Side-chain changes at a nanobody interface with an Oscillospiraceae protein

An isoleucine on a helix, with glutamates and a lysine as close neighbours, marks the site considered here on a dinitrogenase iron-molybdenum cofactor biosynthesis domain-containing protein from an Oscillospiraceae bacterium. The binder is a 114-residue nanobody. All structures and outcomes are computational predictions, and none comes from an experiment.

Target sequence: MIKVLPIQSKLRQEEICIKCGVEYDADLLAYAVSVDDRLSGICQFKLTDKGGVIYDIAATTDHYDADALFVMGRGALNFIDLCGVHYATYVGNSAEDSLLKKIGFKKNNDGVYEIDLNGFFTDHCH

Starting nanobody: QVQLQESGGGLVQAGGSLRLSCAASGSFSSINFMGWYRQAPGKQREFVAISNETKGSAAGSVKGRFTISRDNAKNTVYLQMNSLEPEDTAVYYCNVTADSREYWGQGTQVTVSA

Here is the predicted structure of the unmutated complex.
Amino acid sequence: MIKVLPIQSKLRQEEICIKCGVEYDADLLAYAVSVDDRLSGICQFKLTDKGGVIYDIAATTDHYDADALFVMGRGALNFIDLCGVHYATYVGNSAEDSLLKKIGFKKNNDGVYEIDLNGFFTDHCH
Amino acid sequence: QVQLQESGGGLVQAGGSLRLSCAASGSFSSINFMGWYRQAPGKQREFVAISNETKGSAAGSVKGRFTISRDNAKNTVYLQMNSLEPEDTAVYYCNVTADSREYWGQGTQVTVSA
Repeated sequence: MIKVLPIQSKLRQEEICIKCGVEYDADLLAYAVSVDDRLSGICQFKLTDKGGVIYDIAATTDHYDADALFVMGRGALNFIDLCGVHYATYVGNSAEDSLLKKIGFKKNNDGVYEIDLNGFFTDHCH
Repeated sequence: QVQLQESGGGLVQAGGSLRLSCAASGSFSSINFMGWYRQAPGKQREFVAISNETKGSAAGSVKGRFTISRDNAKNTVYLQMNSLEPEDTAVYYCNVTADSREYWGQGTQVTVSA
């Protein structure tokens, strides 16, 4: 079973960041994803007045589960959307292009992954 | 199938230093993570420091005083603890992930006297 949960402790966030090979930032919100109670990835992100910003969608360095990362990325975007923020970007380097596109990001002319969340979760029974 | 040998604990005066070691041996193809956790009496076990194969970091509360390092050839992780304070008194546990399986050491006592 894939579970996506917010990371409640900054100590736990630091630990998971090392396990995923990403840089810990105490000012970021974070979700972790597990599969059958096994930690499988992290998503560090924040909300801004200009949109949501996703810094990481990264697996643990000991195994890669693309379906888990997909569910986590969609979960973070859904949270951003529910907060009334209907635009997000991905600014990290940990996620593969194919995963980002599957989640729903599109790469703009400046090479930035972005997504318009207006209607994204409500129009298609997502 | 993985044995952990911890050493380096003991009693030290405040301001002193200790170096903890944990050597992994046995049957494994790779060691993914090696790290240190601690538990003071009446408190929950807490993260201290962890290293993947190339990079390690210590928790913010001990950053600058504690440094983790890893010798991959010896399958050994070290925790250099400087400027020790009485609040650092705890049982320190080695934690290792080898072939995606987690192993815990038995713990070593660190006691920092005022």

Numbering runs sequentially along each chain and follows no antibody scheme. At the start, the binder's CDR1 residues Asn32 and Phe33 lie against target Asp62, with Phe33 also meeting Lys19. In CDR2, Ile50 and Ser57 contact target Ile18, and Asn52 hydrogen-bonds to its backbone. Framework residues Tyr37, Phe47 and Gly60 engage the target's Glu14 and Glu15, while CDR3 Ser100 hydrogen-bonds to target Arg38 and Asp62. Each round changes the template, meaning the best nanobody so far, and is compared with it.

1. Ile50Tyr + Ala59His is predicted to weaken binding. In the template's CDR2, Ile50 rests on target Ile18 and Lys19, and Ala59 grazes Leu11 and Glu14. Both replacements add bulk near the helix, but the variant cannot be placed reliably, and this round does not separate their effects.

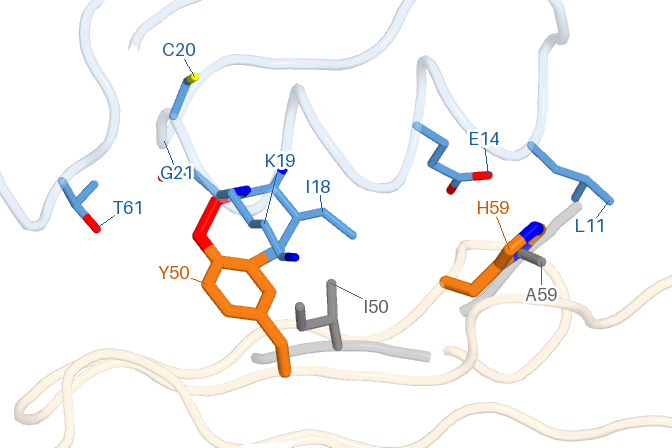
Ile50Tyr + Ala59His near target Leu11, Glu14, Ile18 and Lys19, with old side chains gray, new ones orange and target residues blue. Only one of the repeated predictions is pictured each time, with dashes for its possible hydrogen bonds; the discussion ignores those that don't recur across predictions.

2. Thr97Leu comes out behind in the prediction. The CDR3 threonine only brushes target Asp62. A larger, nonpolar leucine may suit that carboxylate poorly, although its contacts are uncertain.

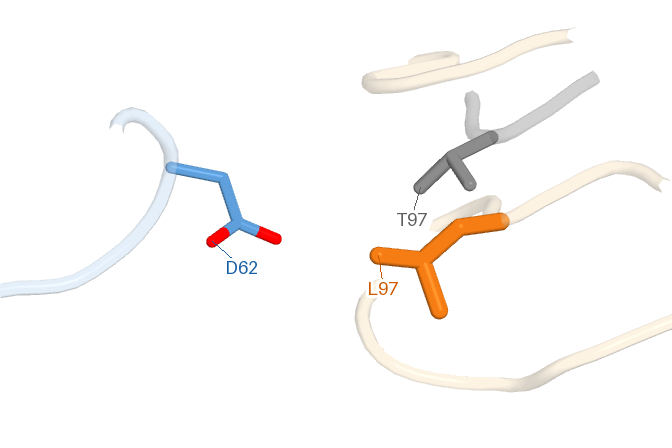
Thr97Leu beside target Asp62.

3. For Ser51Asn + Asn52Asp, the predicted effect is negative. In CDR2, Ser51 has no consistent target contact, whereas Asn52 hydrogen-bonds to the backbone of target Ile18. Aspartate lacks the amide's donor group and could lose that bond, but the changes are paired and give no dependable model.

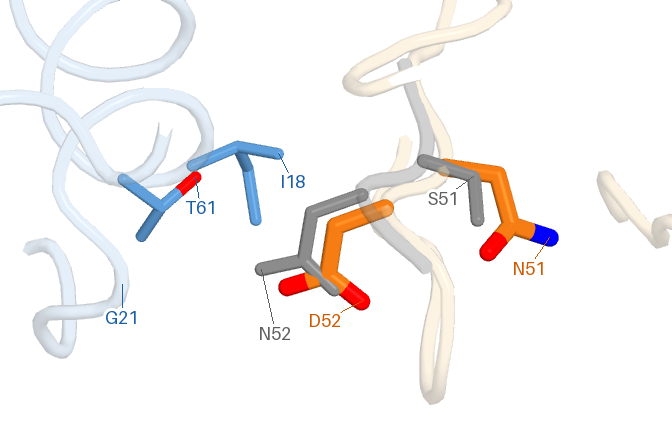
Ser51Asn + Asn52Asp, overlaid on the template's pose, with target Ile18, Gly21 and Thr61.

4. Phe33Asn is predicted to weaken binding. The CDR1 ring lies against target Lys19 and Asp62. The variant's placement is unresolved, but a small amide presumably offers less packing surface.

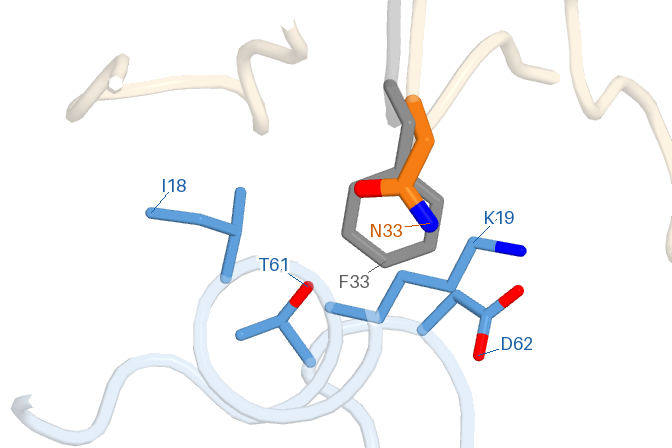
Phe33Asn with target Ile18, Lys19, Thr61 and Asp62.

5. Thr97Lys has a negative predicted effect. Lysine could in principle pair with target Asp62, which the threonine skims, yet no reliable binding geometry emerges. Since leucine also falls behind, this position may prefer a short side chain.

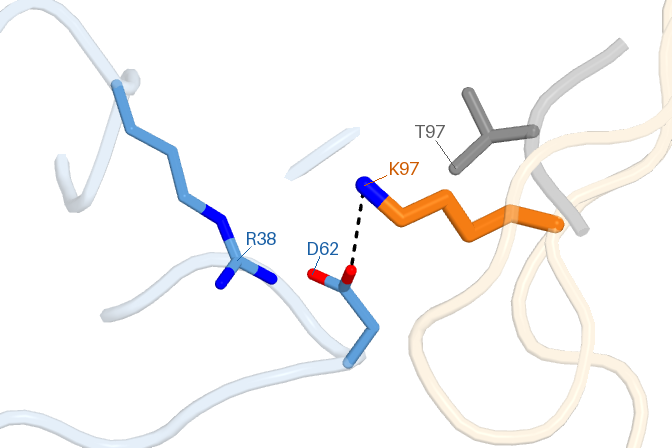
Thr97Lys near target Arg38 and Asp62.

6. Phe33Leu + Ser51His falls behind in the prediction. The aromatic face against target Lys19 and Asp62 is removed, and a ring enters a CDR2 position that had no stable partner. The new contacts are unknown, and either change could be responsible.

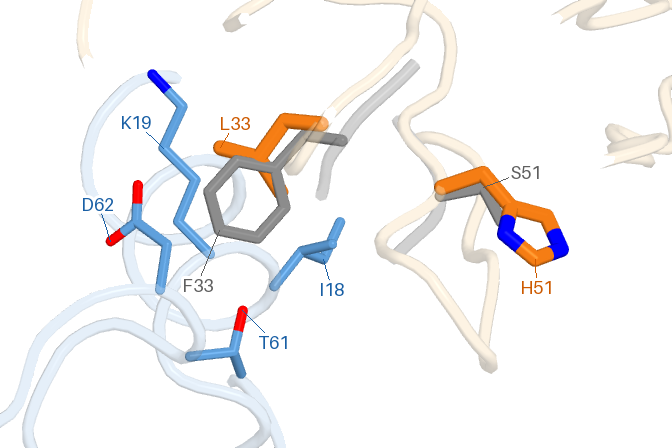
Phe33Leu + Ser51His with target Ile18, Lys19, Thr61 and Asp62.

7. With Phe33His, predicted binding weakens. Histidine keeps a ring at the position facing target Lys19 and Asp62, but a smaller, more polar one, and the complex is poorly defined. Aromatic character alone seems insufficient.

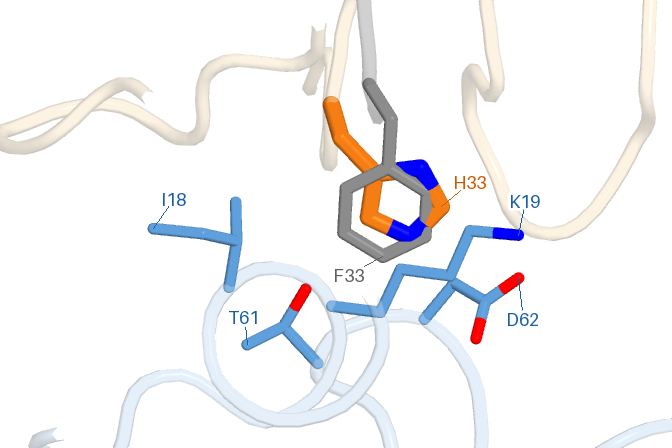
Phe33His with target Ile18, Lys19, Thr61 and Asp62.

8. Ile50Tyr alone comes out behind in the prediction, so the starting design remains the template. Tyrosine is thus unfavorable even without Ala59His. It may crowd target Ile18 and Lys19, where isoleucine sits, though no trustworthy placement confirms this.

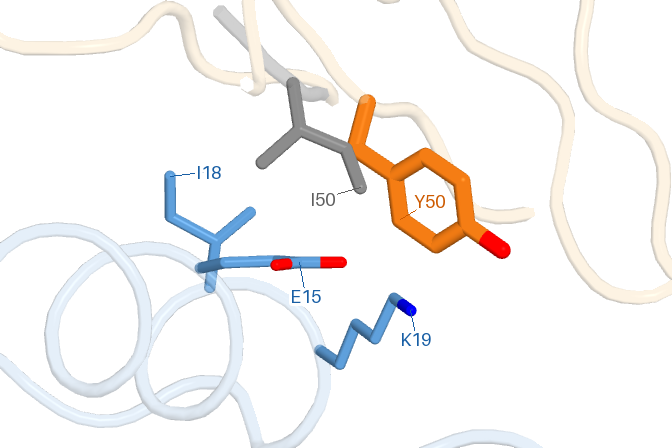
Ile50Tyr beside target Glu15, Ile18 and Lys19.

9. Ile50Gly is predicted to strengthen binding greatly, and the variant becomes the template. Where isoleucine pressed on target Ile18 and Lys19, glycine only grazes Ile18. Binder Phe33 meanwhile gains packing against Ile18 and leaves Asp62. Removing the side chain plausibly lets the helix settle against the ring, so a residue in contact can still be an obstacle.

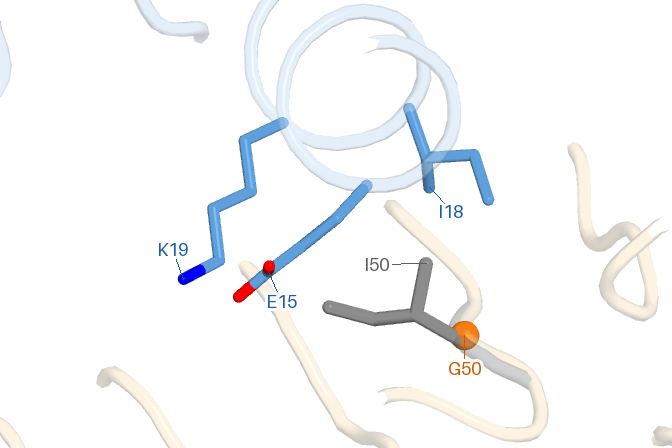
Ile50Gly beside target Glu15, Ile18 and Lys19.

10. Phe33His, repeated on the Gly50 template, has a strongly negative predicted effect. Phenylalanine now covers target Ile18 and Lys19, while the histidine variant finds no convincing fit. The nonpolar isoleucine and the lysine's hydrocarbon stem probably favor the larger, more hydrophobic ring.

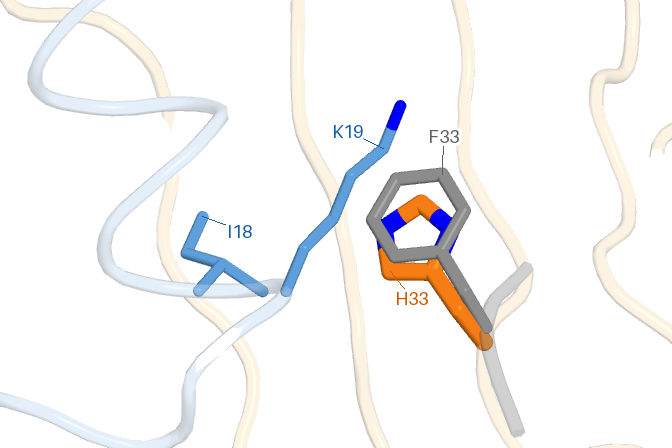
Phe33His, overlaid on the template's pose, with target Ile18 and Lys19.

11. Ala59Asn + Glu102Tyr comes out far behind in the prediction. Binder Ala59 lightly touches target Leu11 and Glu14, and CDR3 Glu102 has no lasting contact. The variant cannot be positioned with confidence, and these sparse contacts do not explain so large a loss.

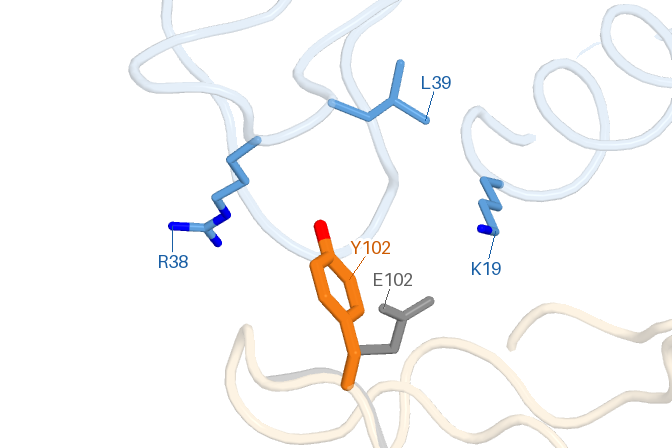
Glu102Tyr, overlaid on the template's pose, with target Lys19, Arg38 and Leu39.

12. Asn52Tyr is predicted to weaken binding sharply. It replaces the compact amide bonded to the backbone of target Ile18 with a long ring whose contacts are undetermined. Together with round 3, this suggests that the asparagine's hydrogen bond is worth keeping.

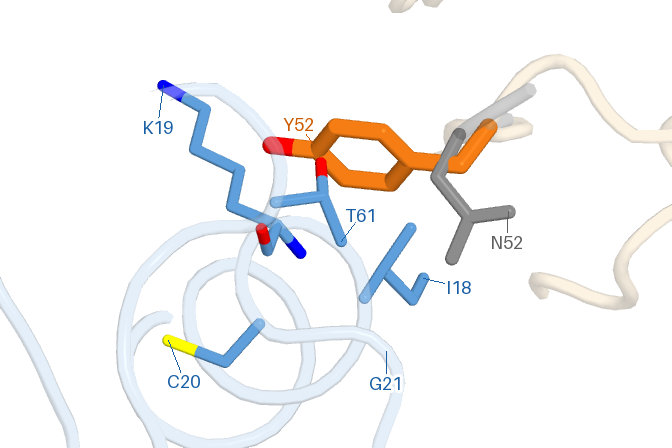
Asn52Tyr near target Ile18, Lys19, Gly21 and Thr61.

13. Asn32His + Phe33Tyr comes out ahead in the prediction, and both changes join Gly50 in the template. Asn32 met only target Asp62, whereas His32 lies against Lys19, Thr61 and Asp62 and hydrogen-bonds to Thr61. Tyr33 preserves the packing on target Ile18 and Lys19, and binder Glu53 gains a hydrogen bond to Thr61. Fuller engagement of that target loop may explain the gain, but neither change is tested alone.

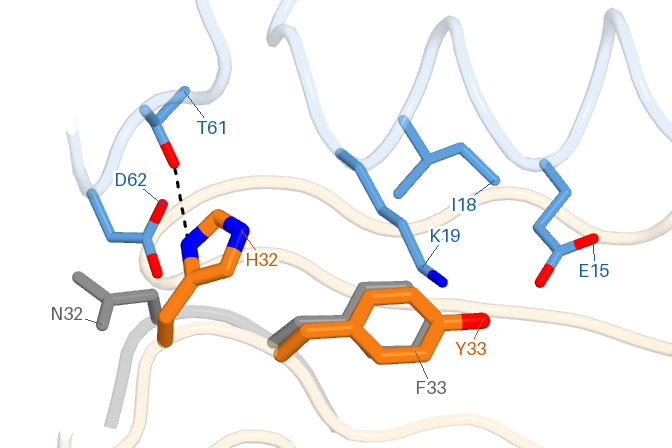
Asn32His + Phe33Tyr with target Ile18, Lys19, Thr61 and Asp62.

14. For Gly50Thr + Ser57Glu, the predicted effect is large and negative. Both new side chains contact target Ile18, and binder Tyr33 gains hydrogen bonds to Thr61 and the Lys19 backbone. However, binder Asn52 and Glu53 lose their bonds to target Ile18 and Thr61, respectively, and Phe47 leaves target Glu14. Refilling position 50 may displace the helix, or a charge beside Ile18 may be costly.

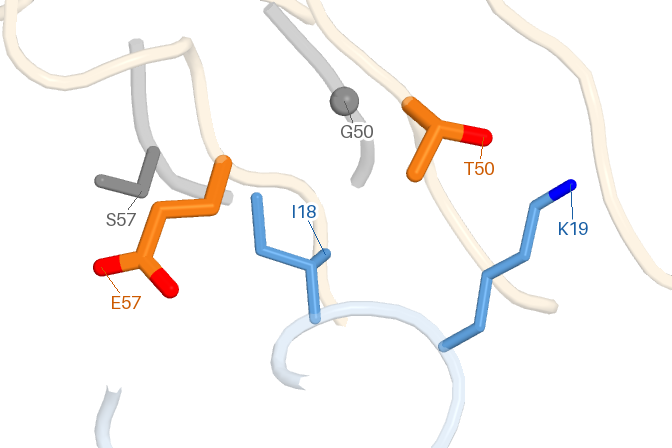
Gly50Thr + Ser57Glu beside target Ile18 and Lys19.

15. Gly50Ile + Asn52Ser falls far behind in the prediction. Bulk returns beside target Ile18, and the side chain that bonded to its backbone is shortened. Either could hurt, judging from earlier rounds, but the modelled arrangement is too uncertain to interpret.

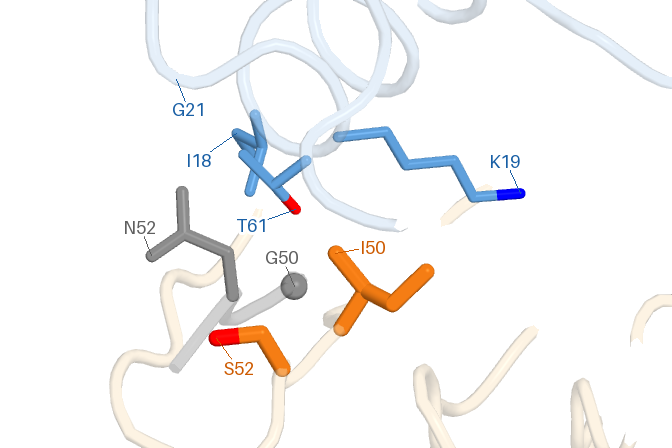
Gly50Ile + Asn52Ser with target Ile18, Lys19, Gly21 and Thr61.

16. Ser51Lys is predicted to weaken binding. Lysine, like serine, makes only marginal contact with target Ile18. Binder Ser100 gains a hydrogen bond to the backbone of target Asp62, but His32 and Glu53 lose theirs to target Thr61, suggesting an indirect disturbance of the binder's loops.

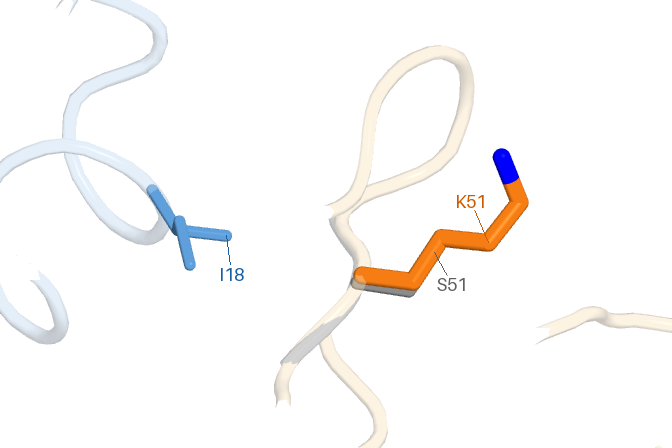
Ser51Lys beside target Ile18.

The best design is that of round 13, carrying Asn32His + Phe33Tyr + Ile50Gly. It comes out far ahead of the start in the prediction, and its interface is modelled with moderate confidence.

Final nanobody: QVQLQESGGGLVQAGGSLRLSCAASGSFSSIHYMGWYRQAPGKQREFVAGSNETKGSAAGSVKGRFTISRDNAKNTVYLQMNSLEPEDTAVYYCNVTADSREYWGQGTQVTVSA

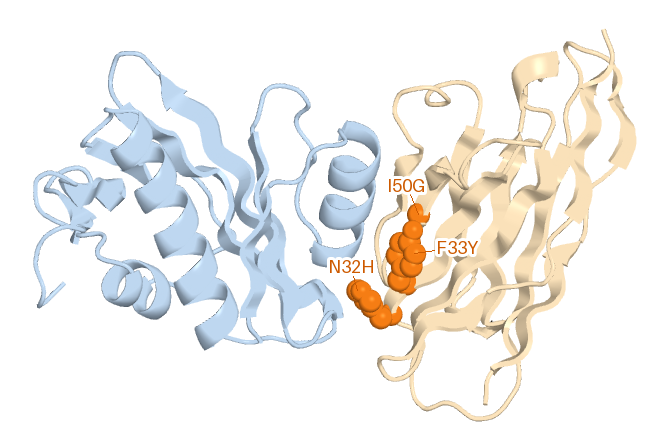
The final complex, with the target pale blue, the binder pale orange and the side chains that differ from the start as orange spheres.

The predictions favor a binder that leaves room for target Ile18 and packs around it: glycine at 50, phenylalanine or tyrosine at 33, serine retained at 57, and asparagine at 52 to bond with the backbone. Polar partners appear to suit target Thr61, supplied by binder Glu53 and by His32, which is tested only alongside Tyr33. The remaining contacts come from binder residues never varied: Tyr37 bonds to target Glu15, the Gly60 backbone to Glu14 and Ser100 to Arg38, while Phe47 lies along the helix. The predictions argue against bulk at 50, smaller polar residues at 33, replacing Asn52, and long side chains at 51 or 97.